# Changing a minibinder against a putative Bacillota sugar kinase

The target was a putative NBD/HSP70 family sugar kinase from Bacillota, possibly a single domain of the protein.

Target sequence: MNLTVYGFYKKQNYDEDKTIVVVTFPKNNFPGSGMMIDGHIHRGTTQFAGEVSFLPYGISREEQFAQLHRQDTFVALAAKTIMSLIAIVNPETVALTGELVREEHIKGIYNQCKGVIPDEHMPQIMVLNHPHEHYINGLIAVTLESLSYNFQLVEKRH

Its site was a largely helical stretch from about H132 to R157. Nonpolar side chains, including I136, L139, I140, L147 and F151, lay among polar ones such as Y135 and N150.

The binder was an 89-residue miniprotein that met this surface with its first and third helices and with loop residues.

Starting binder sequence: SFRKELIEALEEILEMLEEHPDAFNFMSPSELESIKDKLEYLIAYLSEGEDDDDDDDDEFDDEEFELVADTLEELASIFIKYRRKKQRQ

Predicted structure:
Amino acid sequence: MNLTVYGFYKKQNYDEDKTIVVVTFPKNNFPGSGMMIDGHIHRGTTQFAGEVSFLPYGISREEQFAQLHRQDTFVALAAKTIMSLIAIVNPETVALTGELVREEHIKGIYNQCKGVIPDEHMPQIMVLNHPHEHYINGLIAVTLESLSYNFQLVEKRH
Amino acid sequence: SFRKELIEALEEILEMLEEHPDAFNFMSPSELESIKDKLEYLIAYLSEGEDDDDDDDDEFDDEEFELVADTLEELASIFIKYRRKKQRQ
């Protein structure tokens, strides 16, 4: 998720100091997330930042998996994930992706988050399309930055 | 289209490698040529899928995505490792 959030961030032309989160809800797997905090990819000390499937939902992992894959429980579980990220990270945007997410879910997730989070702290909540393209764009961005840094070092010596 | 934008980005990377050889003196000539060959192969691969802007919004299937991602991951790792070495000097 780190390169996906980075590619999305770069495409949006955000300021260097913006904070955003991408959360994925894949079919047949547990959710994950990546985040930009103040213009930087945040990985955590052991690269565990954004492991939202480990949030204390009060259910077993087997029940978490089951609730994620049922239409009658998905929105409520996703809303708990998203409001936790809002309270901890305070992002301006939370972008959702993965096979389990549909545009029709956004209103329900937003409304449940709004029931807990004060309005002035609510982010934009949206579906992120084409996550593979964002991942590739993130790879390109990191590559180009590495090449540009090399040029700066050469000029500094001359 | 995304495919066209990707081709353009890869061509930019290749051009930077070709026009600024003194910035990449840390690589042997054979290493540099290997990177250029991989970039040229990927550009040719993507260009042969030159469908007239196929409107199938699936610009890459899973196999195409993995080839592109694996190639770019290899290239990025090389350049990132070099950057880190330079910062310590």
């Amino acid at each position: 998720m780190n390169l996906t959030v980075y590619g999305f961030y770069k495409k949006q032309n955000y300021d260097e100091d913006k904070t955003i989160v991408v959360v994925t809800f894949p079919k047949n797997n547990f959710p994950g997330s990546g985040m930009m905090i103040d213009g930087h990819i945040h990985r955590g000390t052991t690269q565990f930042a954004g492991e939202v499937s480990f949030l204390p939902y009060g259910i077993s992992r087997e029940e978490q998996f089951a609730q994620l894959h049922r239409q009658d429980t998905f929105v409520a579980l996703a809303a708990k994930t998203i409001m936790s990220l809002i309270a901890i990270v305070n992002p301006e945007t939370v972008a959702l992706t993965g096979e389990l997410v549909r545009e029709e879910h956004i209103k329900g997730i937003y409304n449940q988050c709004k029931g807990v989070i004060p309005d002035e702290h609510m982010p934009q909540i949206m579906v992120l399309n084409h996550p593979h393209e964002h991942y590739i764009n993130g790879l390109i961005a990191v590559t180009l930055e590495s090449l540009s840094y090399n040029f700066q070092l050469v000029e500094k010596r001359h | 289209s995304f495919r066209k934008e990707l081709i353009e980005a890869l061509e930019e990377i290749l051009e930077m490698l070709e026009e600024h050889p003194d910035a990449f003196n840390f690589m042997s000539p054979s290493e540099l040529e290997s990177i250029k060959d991989k970039l040229e192969y990927l550009i040719a691969y993507l260009s042969e899928g030159e469908d007239d802007d196929d409107d199938d919004d699936d610009e890459f299937d899973d196999e195409e995505f993995e080839l592109v991602a694996d190639t770019l991951e290899e290239l990025a790792s090389i350049f990132i490792k070099y950057r880190r070495k330079k910062q310590r000097q």

All structures and binding effects described here came from computation, not experiment.

## H20N, A23K and F60M

H20N, A23K and F60M together gave a better predicted binder. All three lay in binder loops. N20 still rested against target F151, and M60 against I136. Where alanine had only grazed the target, K23 packed against F151 and V154. Its longer side chain may have helped, though no change was tested alone. This variant became the best design so far.

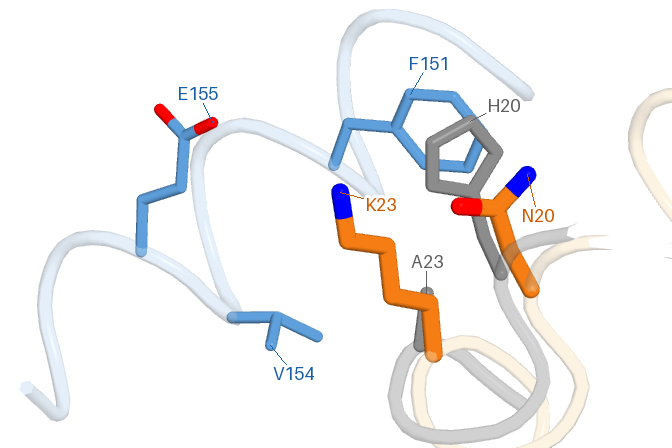
Binder changes A23K and H20N near target F151, V154 and E155, with old side chains gray, new ones orange and target residues blue. These views use one predicted model apiece and draw its polar contacts as dashes; the text follows the consensus of the predictions, so the two can differ.

## K23L, E73R, I80R and R83V

With K23L, E73R, I80R and R83V, predicted binding was far worse. Binder L23 kept the lysine's contacts, R73 still hydrogen-bonded to target Y135, and V83 touched S146 and Y149. In the third helix, however, R80 gave up packing on target V142 and put a positive charge near target R43, a plausible source of repulsion.

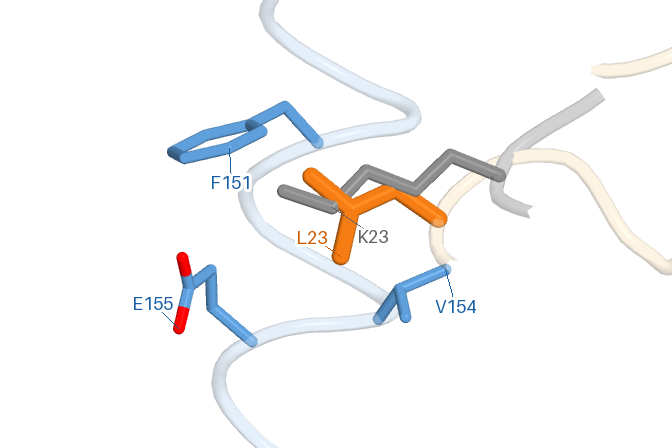
Binder change K23L beside target F151, V154 and E155.

## F2W, F26V, L72R and Y82N

The variant carrying F2W, F26V, L72R and Y82N was much less likely to bind, by the model, and could not be placed reliably. Binder L72 had packed against target L139, a greasy neighbor ill suited to arginine. The aromatic rings of binder F26 and Y82, which had met target N150, were also gone.

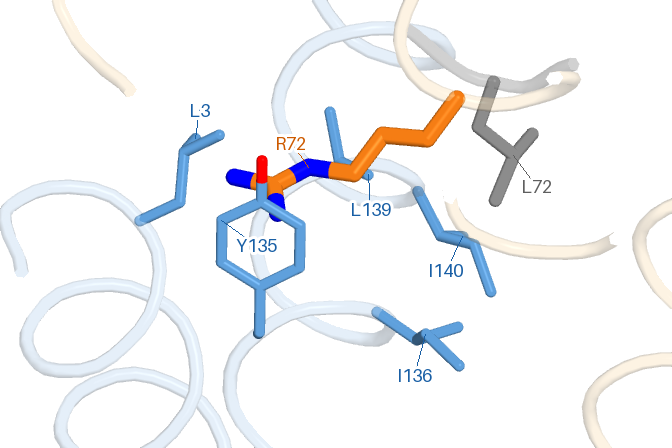
Binder change L72R, laid onto the earlier design's pose, with target Y135, I136, L139 and I140.

## I13L, F65W and A76T

I13L, F65W and A76T underperformed badly in silico. In the first helix, L13 traded target L147 for L144; in the third, W65 traded Y135 for E133. Binder M60 also left I136. T76 gained packing and a hydrogen bond to target T143, so a new hydrogen bond did not ensure improvement.

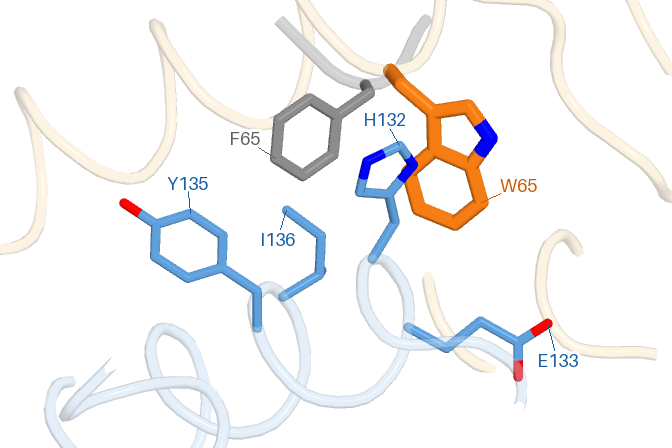
Binder change F65W among target H132, E133, Y135 and I136.

## I13T, F65I, E73L and Y82H

Combining I13T, F65I, E73L and Y82H produced a far poorer predicted binder, with no dependable pose. Threonine offered less nonpolar surface where binder I13 had met target T143 and L147. Leucine could not reproduce the hydrogen bond from binder E73 to target Y135. Either might have contributed.

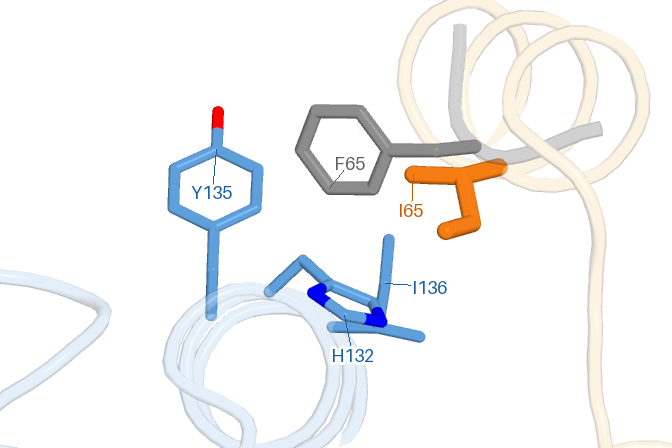
Binder change F65I with target H132, Y135 and I136.

## F24L, F26Y, F65L and R88A

F24L, F26Y, F65L and R88A were predicted to be tolerated, scarcely altering the result. Binder L24 kept target F151 but lost L147, while L65 kept H132 and I136 but lost Y135. Y26 added a hydrogen bond to target N150, and position 88 made no lasting contact. Neither ring at 24 or 65 therefore seemed essential, but the changes were not retained.

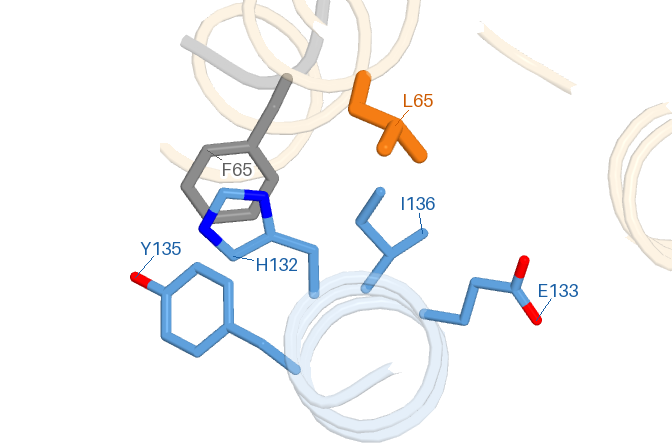
Binder change F65L next to target H132, E133, Y135 and I136.

## F26Y, S34E and D54G

F26Y, S34E and D54G left predicted binding about the same and were not adopted. Y26 leaned on target N150 as phenylalanine had, this time without a hydrogen bond. Binder positions 34, in the second helix, and 54, in a loop, had no steady target contact before or after, which probably explained their tolerance.

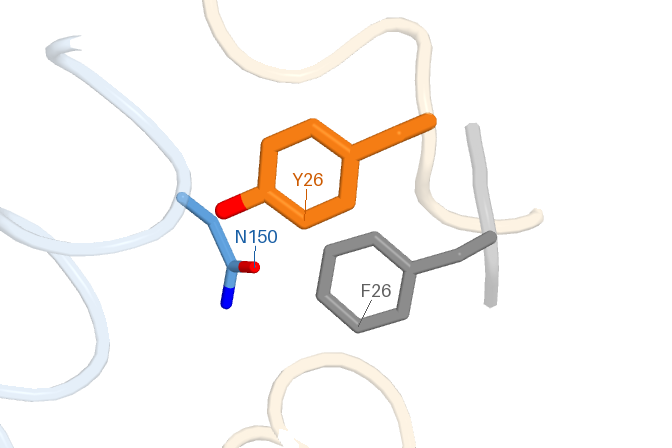
Binder change F26Y beside target N150.

## E12N, A69G, E73D and I80A

The set E12N, A69G, E73D and I80A was predicted to be very damaging. Aspartate kept the charge at binder position 73 but, being shorter, lost the hydrogen bond to target Y135. A80 no longer reached V142. Binder positions 12 and 69 had made only glancing contacts, although glycine at 69 might have loosened its helix.

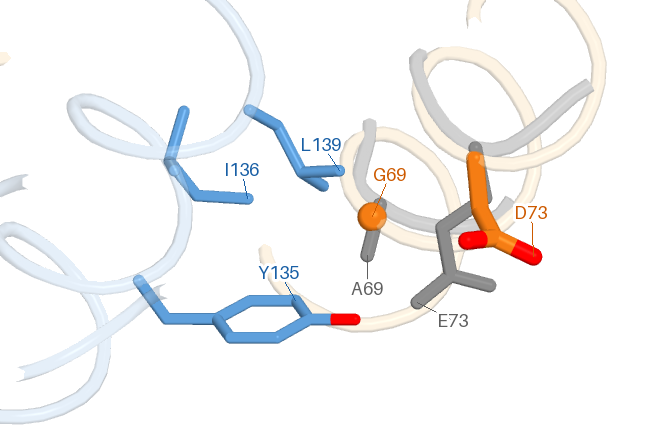
Binder changes E73D and A69G near target Y135, I136 and L139.

## F2S, E73I and F79M

After F2S, E73I and F79M, the binder was predicted to bind much worse. At the start of its first helix, S2 lost the ring's packing on target E133 and I136. I73 touched L139 but could not hydrogen-bond to Y135. M79 kept target L147 and added S146, making the other two changes likelier culprits.

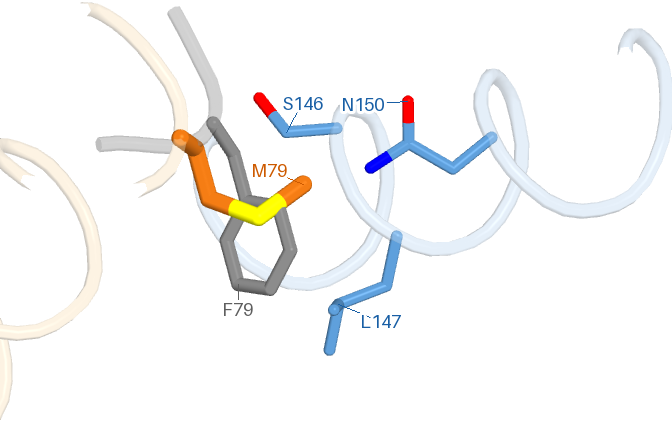
Binder change F79M with target S146, L147 and N150.

## M16T, F24M, L72F and E73D

M16T, F24M, L72F and E73D made a much poorer predicted binder. The larger F72 reached target I140 and T143 as well as L139, but D73 again lost the bond to Y135. Binder positions 13, 16 and 24 all lost touch with target L147, suggesting that this nonpolar patch was poorly covered.

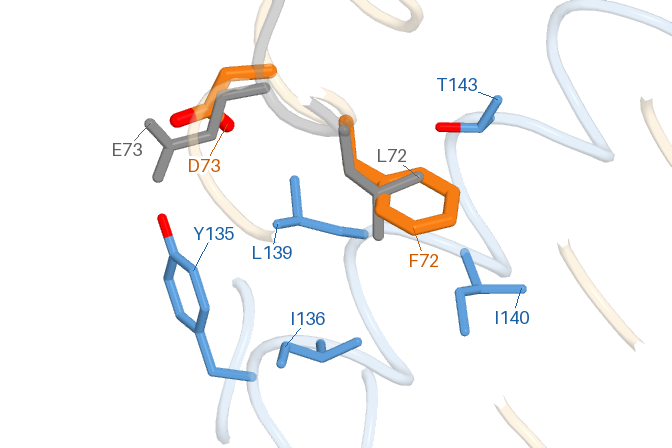
Binder changes L72F and E73D facing target Y135, I136, L139, I140 and T143.

## F65R, F79Y and R83N

With F65R, F79Y and R83N, all in the third helix, binding was far less likely by the model, and the pose was uncertain. Arginine brought charge where binder F65 had covered target H132, Y135 and I136. Tyrosine added a hydroxyl where F79 had met L147. Burying either polar group could have been costly.

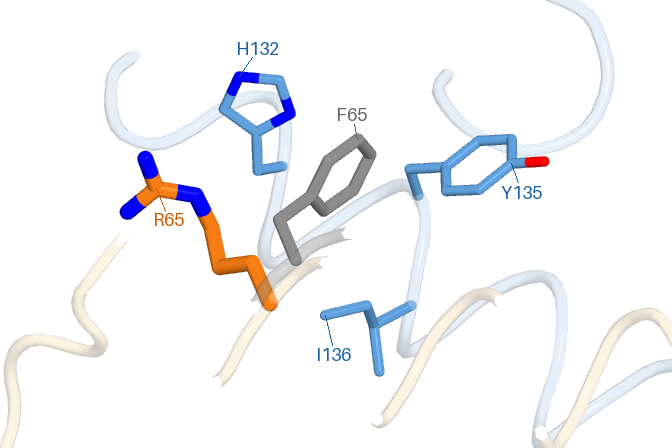
Binder change F65R near target H132, Y135 and I136.

## F65K, R83I and K86F

F65K, R83I and K86F also underperformed by a wide margin in silico, giving no trustworthy placement. F86 removed a binder charge that had sat close to target R157, but K65 introduced one at the site beside I136. The result fitted a preference for nonpolar side chains at 65 without isolating it.

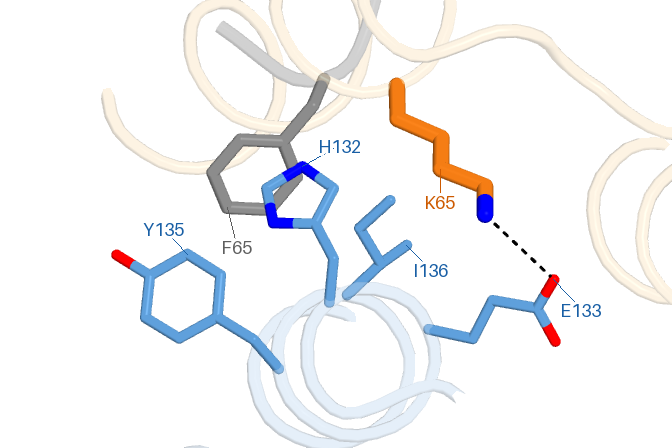
Binder change F65K with target H132, E133, Y135 and I136.

## F65L, Y82A and R83A

Predicted binding was much worse with F65L, Y82A and R83A. Binder L65 held target H132 and I136, as it had when tolerated earlier. The two alanines, however, gave up packing on N150 and Y149, and binder M16 and F24 slipped off F151. Trimming both neighbors may have left this end of the interface unsupported.

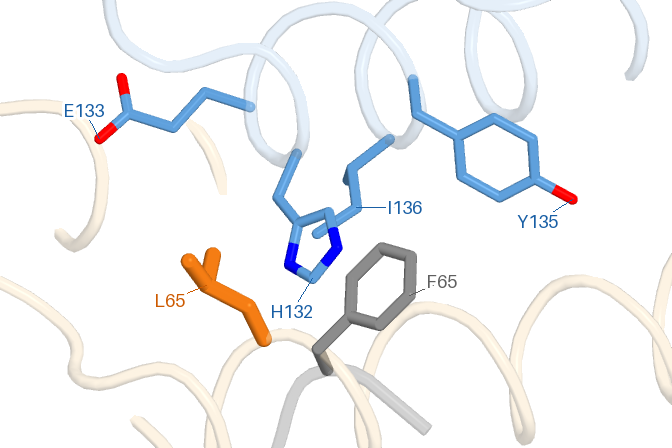
Binder change F65L against target H132, E133, Y135 and I136.

## F2Y, L72I and R83K

F2Y, L72I and R83K, though chemically conservative, were predicted to be strongly damaging. Binder Y2 left target I136 and hydrogen-bonded to N137, and I13 lost T143. I72 kept L139 and added I140, while K83 stayed on Y149. These modest shifts did not readily explain so large a decline.

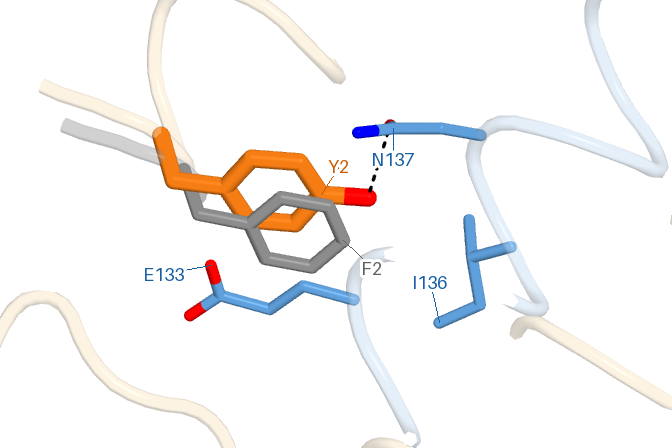
Binder change F2Y near target E133, I136 and N137.

## I13F, K23M, L72V and E73W

The variant with I13F, K23M, L72V and E73W was a far poorer predicted binder. Its pose shifted, perhaps to accommodate the bulky rings. W73 hydrogen-bonded to target Y135 and gained packing, but binder positions 16, 20 and 23 all lost F151, and F13 left L147. Keeping the Y135 bond was evidently insufficient.

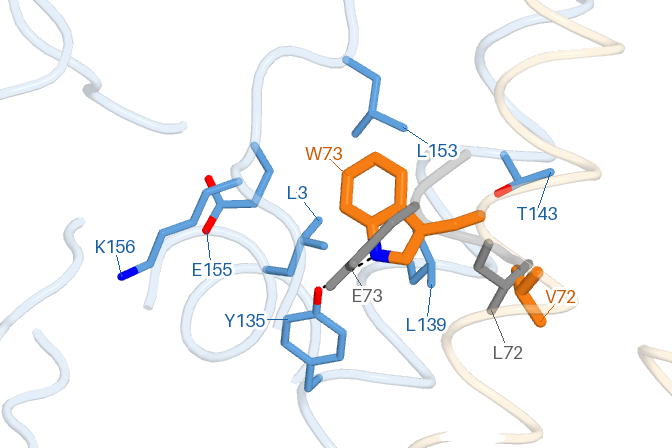
Binder changes E73W and L72V with target L3, Y135, L139, T143, L153 and E155.

## N25I, F65R, V68S and F79Y

N25I, F65R, V68S and F79Y left the binder much less likely to bind, by the model, and its position unresolved. Binder N25 had made no stable contact. F65 and V68 had both covered target I136, so arginine and serine probably suited it poorly. F79Y again accompanied F65R, leaving their effects entangled.

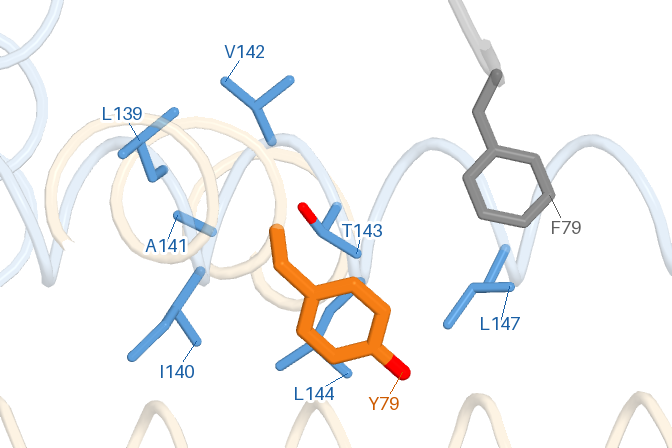
Binder change F79Y, laid onto the earlier design's pose, with target L139, V142, T143 and L147.

## F24L, V68S and I80V

Together, F24L, V68S and I80V were predicted to bind far worse, again without a reliable pose. Since F24L had appeared in a tolerated variant, suspicion fell on the other two. Serine removed nonpolar bulk facing target I136, and valine shortened the side chain that had reached V142.

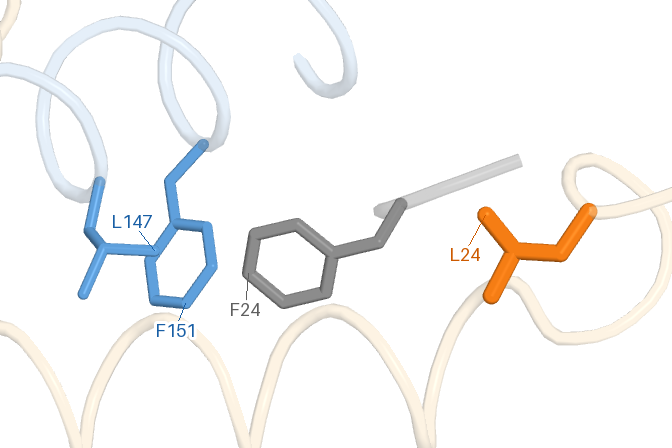
Binder change F24L, laid onto the earlier design's pose, beside target L147 and F151.

## F24L, F65L, R83A and K86L

F24L, F65L, R83A and K86L outperformed the best design so far in silico and were kept. Binder L86 packed on target N150, L153 and V154, without the lysine's positive charge near R157. A83 touched Y149 and made a backbone hydrogen bond to N150. L24 and L65 repeated their earlier contacts, while binder L17 picked up L147.

K86L was a plausible contributor, although it was never isolated. Unlike the earlier variant containing F65L and R83A, this one also retained binder Y82.

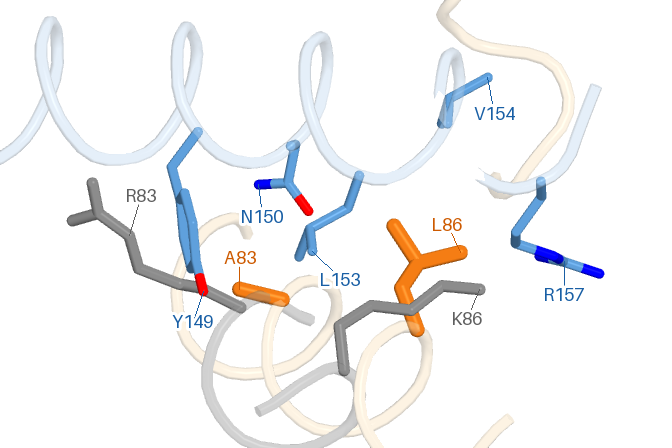
Binder changes K86L and R83A, with the old binder laid onto the new pose, near target Y149, N150, L153, V154 and R157.

## The final design

The best design overall carried H20N, A23K, F24L, F60M, F65L, R83A and K86L. It was a far better predicted binder than the start, with a confidently modelled interface that included salt bridges from binder E5 to target K11 and binder K23 to target E155.

Final binder sequence: SFRKELIEALEEILEMLEENPDKLNFMSPSELESIKDKLEYLIAYLSEGEDDDDDDDDEMDDEELELVADTLEELASIFIKYARKLQRQ

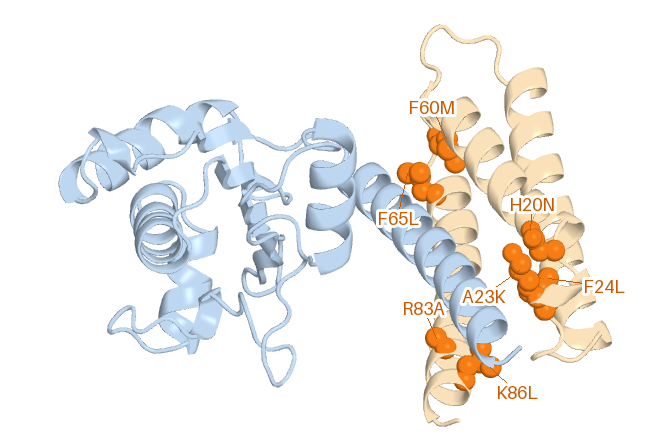
The final complex, with the target pale blue, the binder pale orange and side chains that differ from the start as orange spheres.

## What this target wants from a binder

The predictions favored nonpolar cover along the target's helical face. Binder F2, V68 and leucine or phenylalanine at 65 covered I136; L6, A9 and L72 covered I140, with L72 also on L139. Binder I13 met T143 and L144, while M16, L17 and F79 met L147.

Among polar groups, they favored binder E73, hydrogen-bonded to target Y135, and K23, beside F151 and E155. Further along, the preferred combination was an aromatic at binder position 26, leucine at 24 and 86, and alanine at 83, with Y82 and I80 retained.

The predictions argued against charge at binder positions 65, 72 and 80, serine at 68, and a shortened acid at 73. Every variant altering F2, I13, L72 or E73 fared far worse, even when it gained contacts. Because changes always came in groups, these preferences remained inferences about individual positions.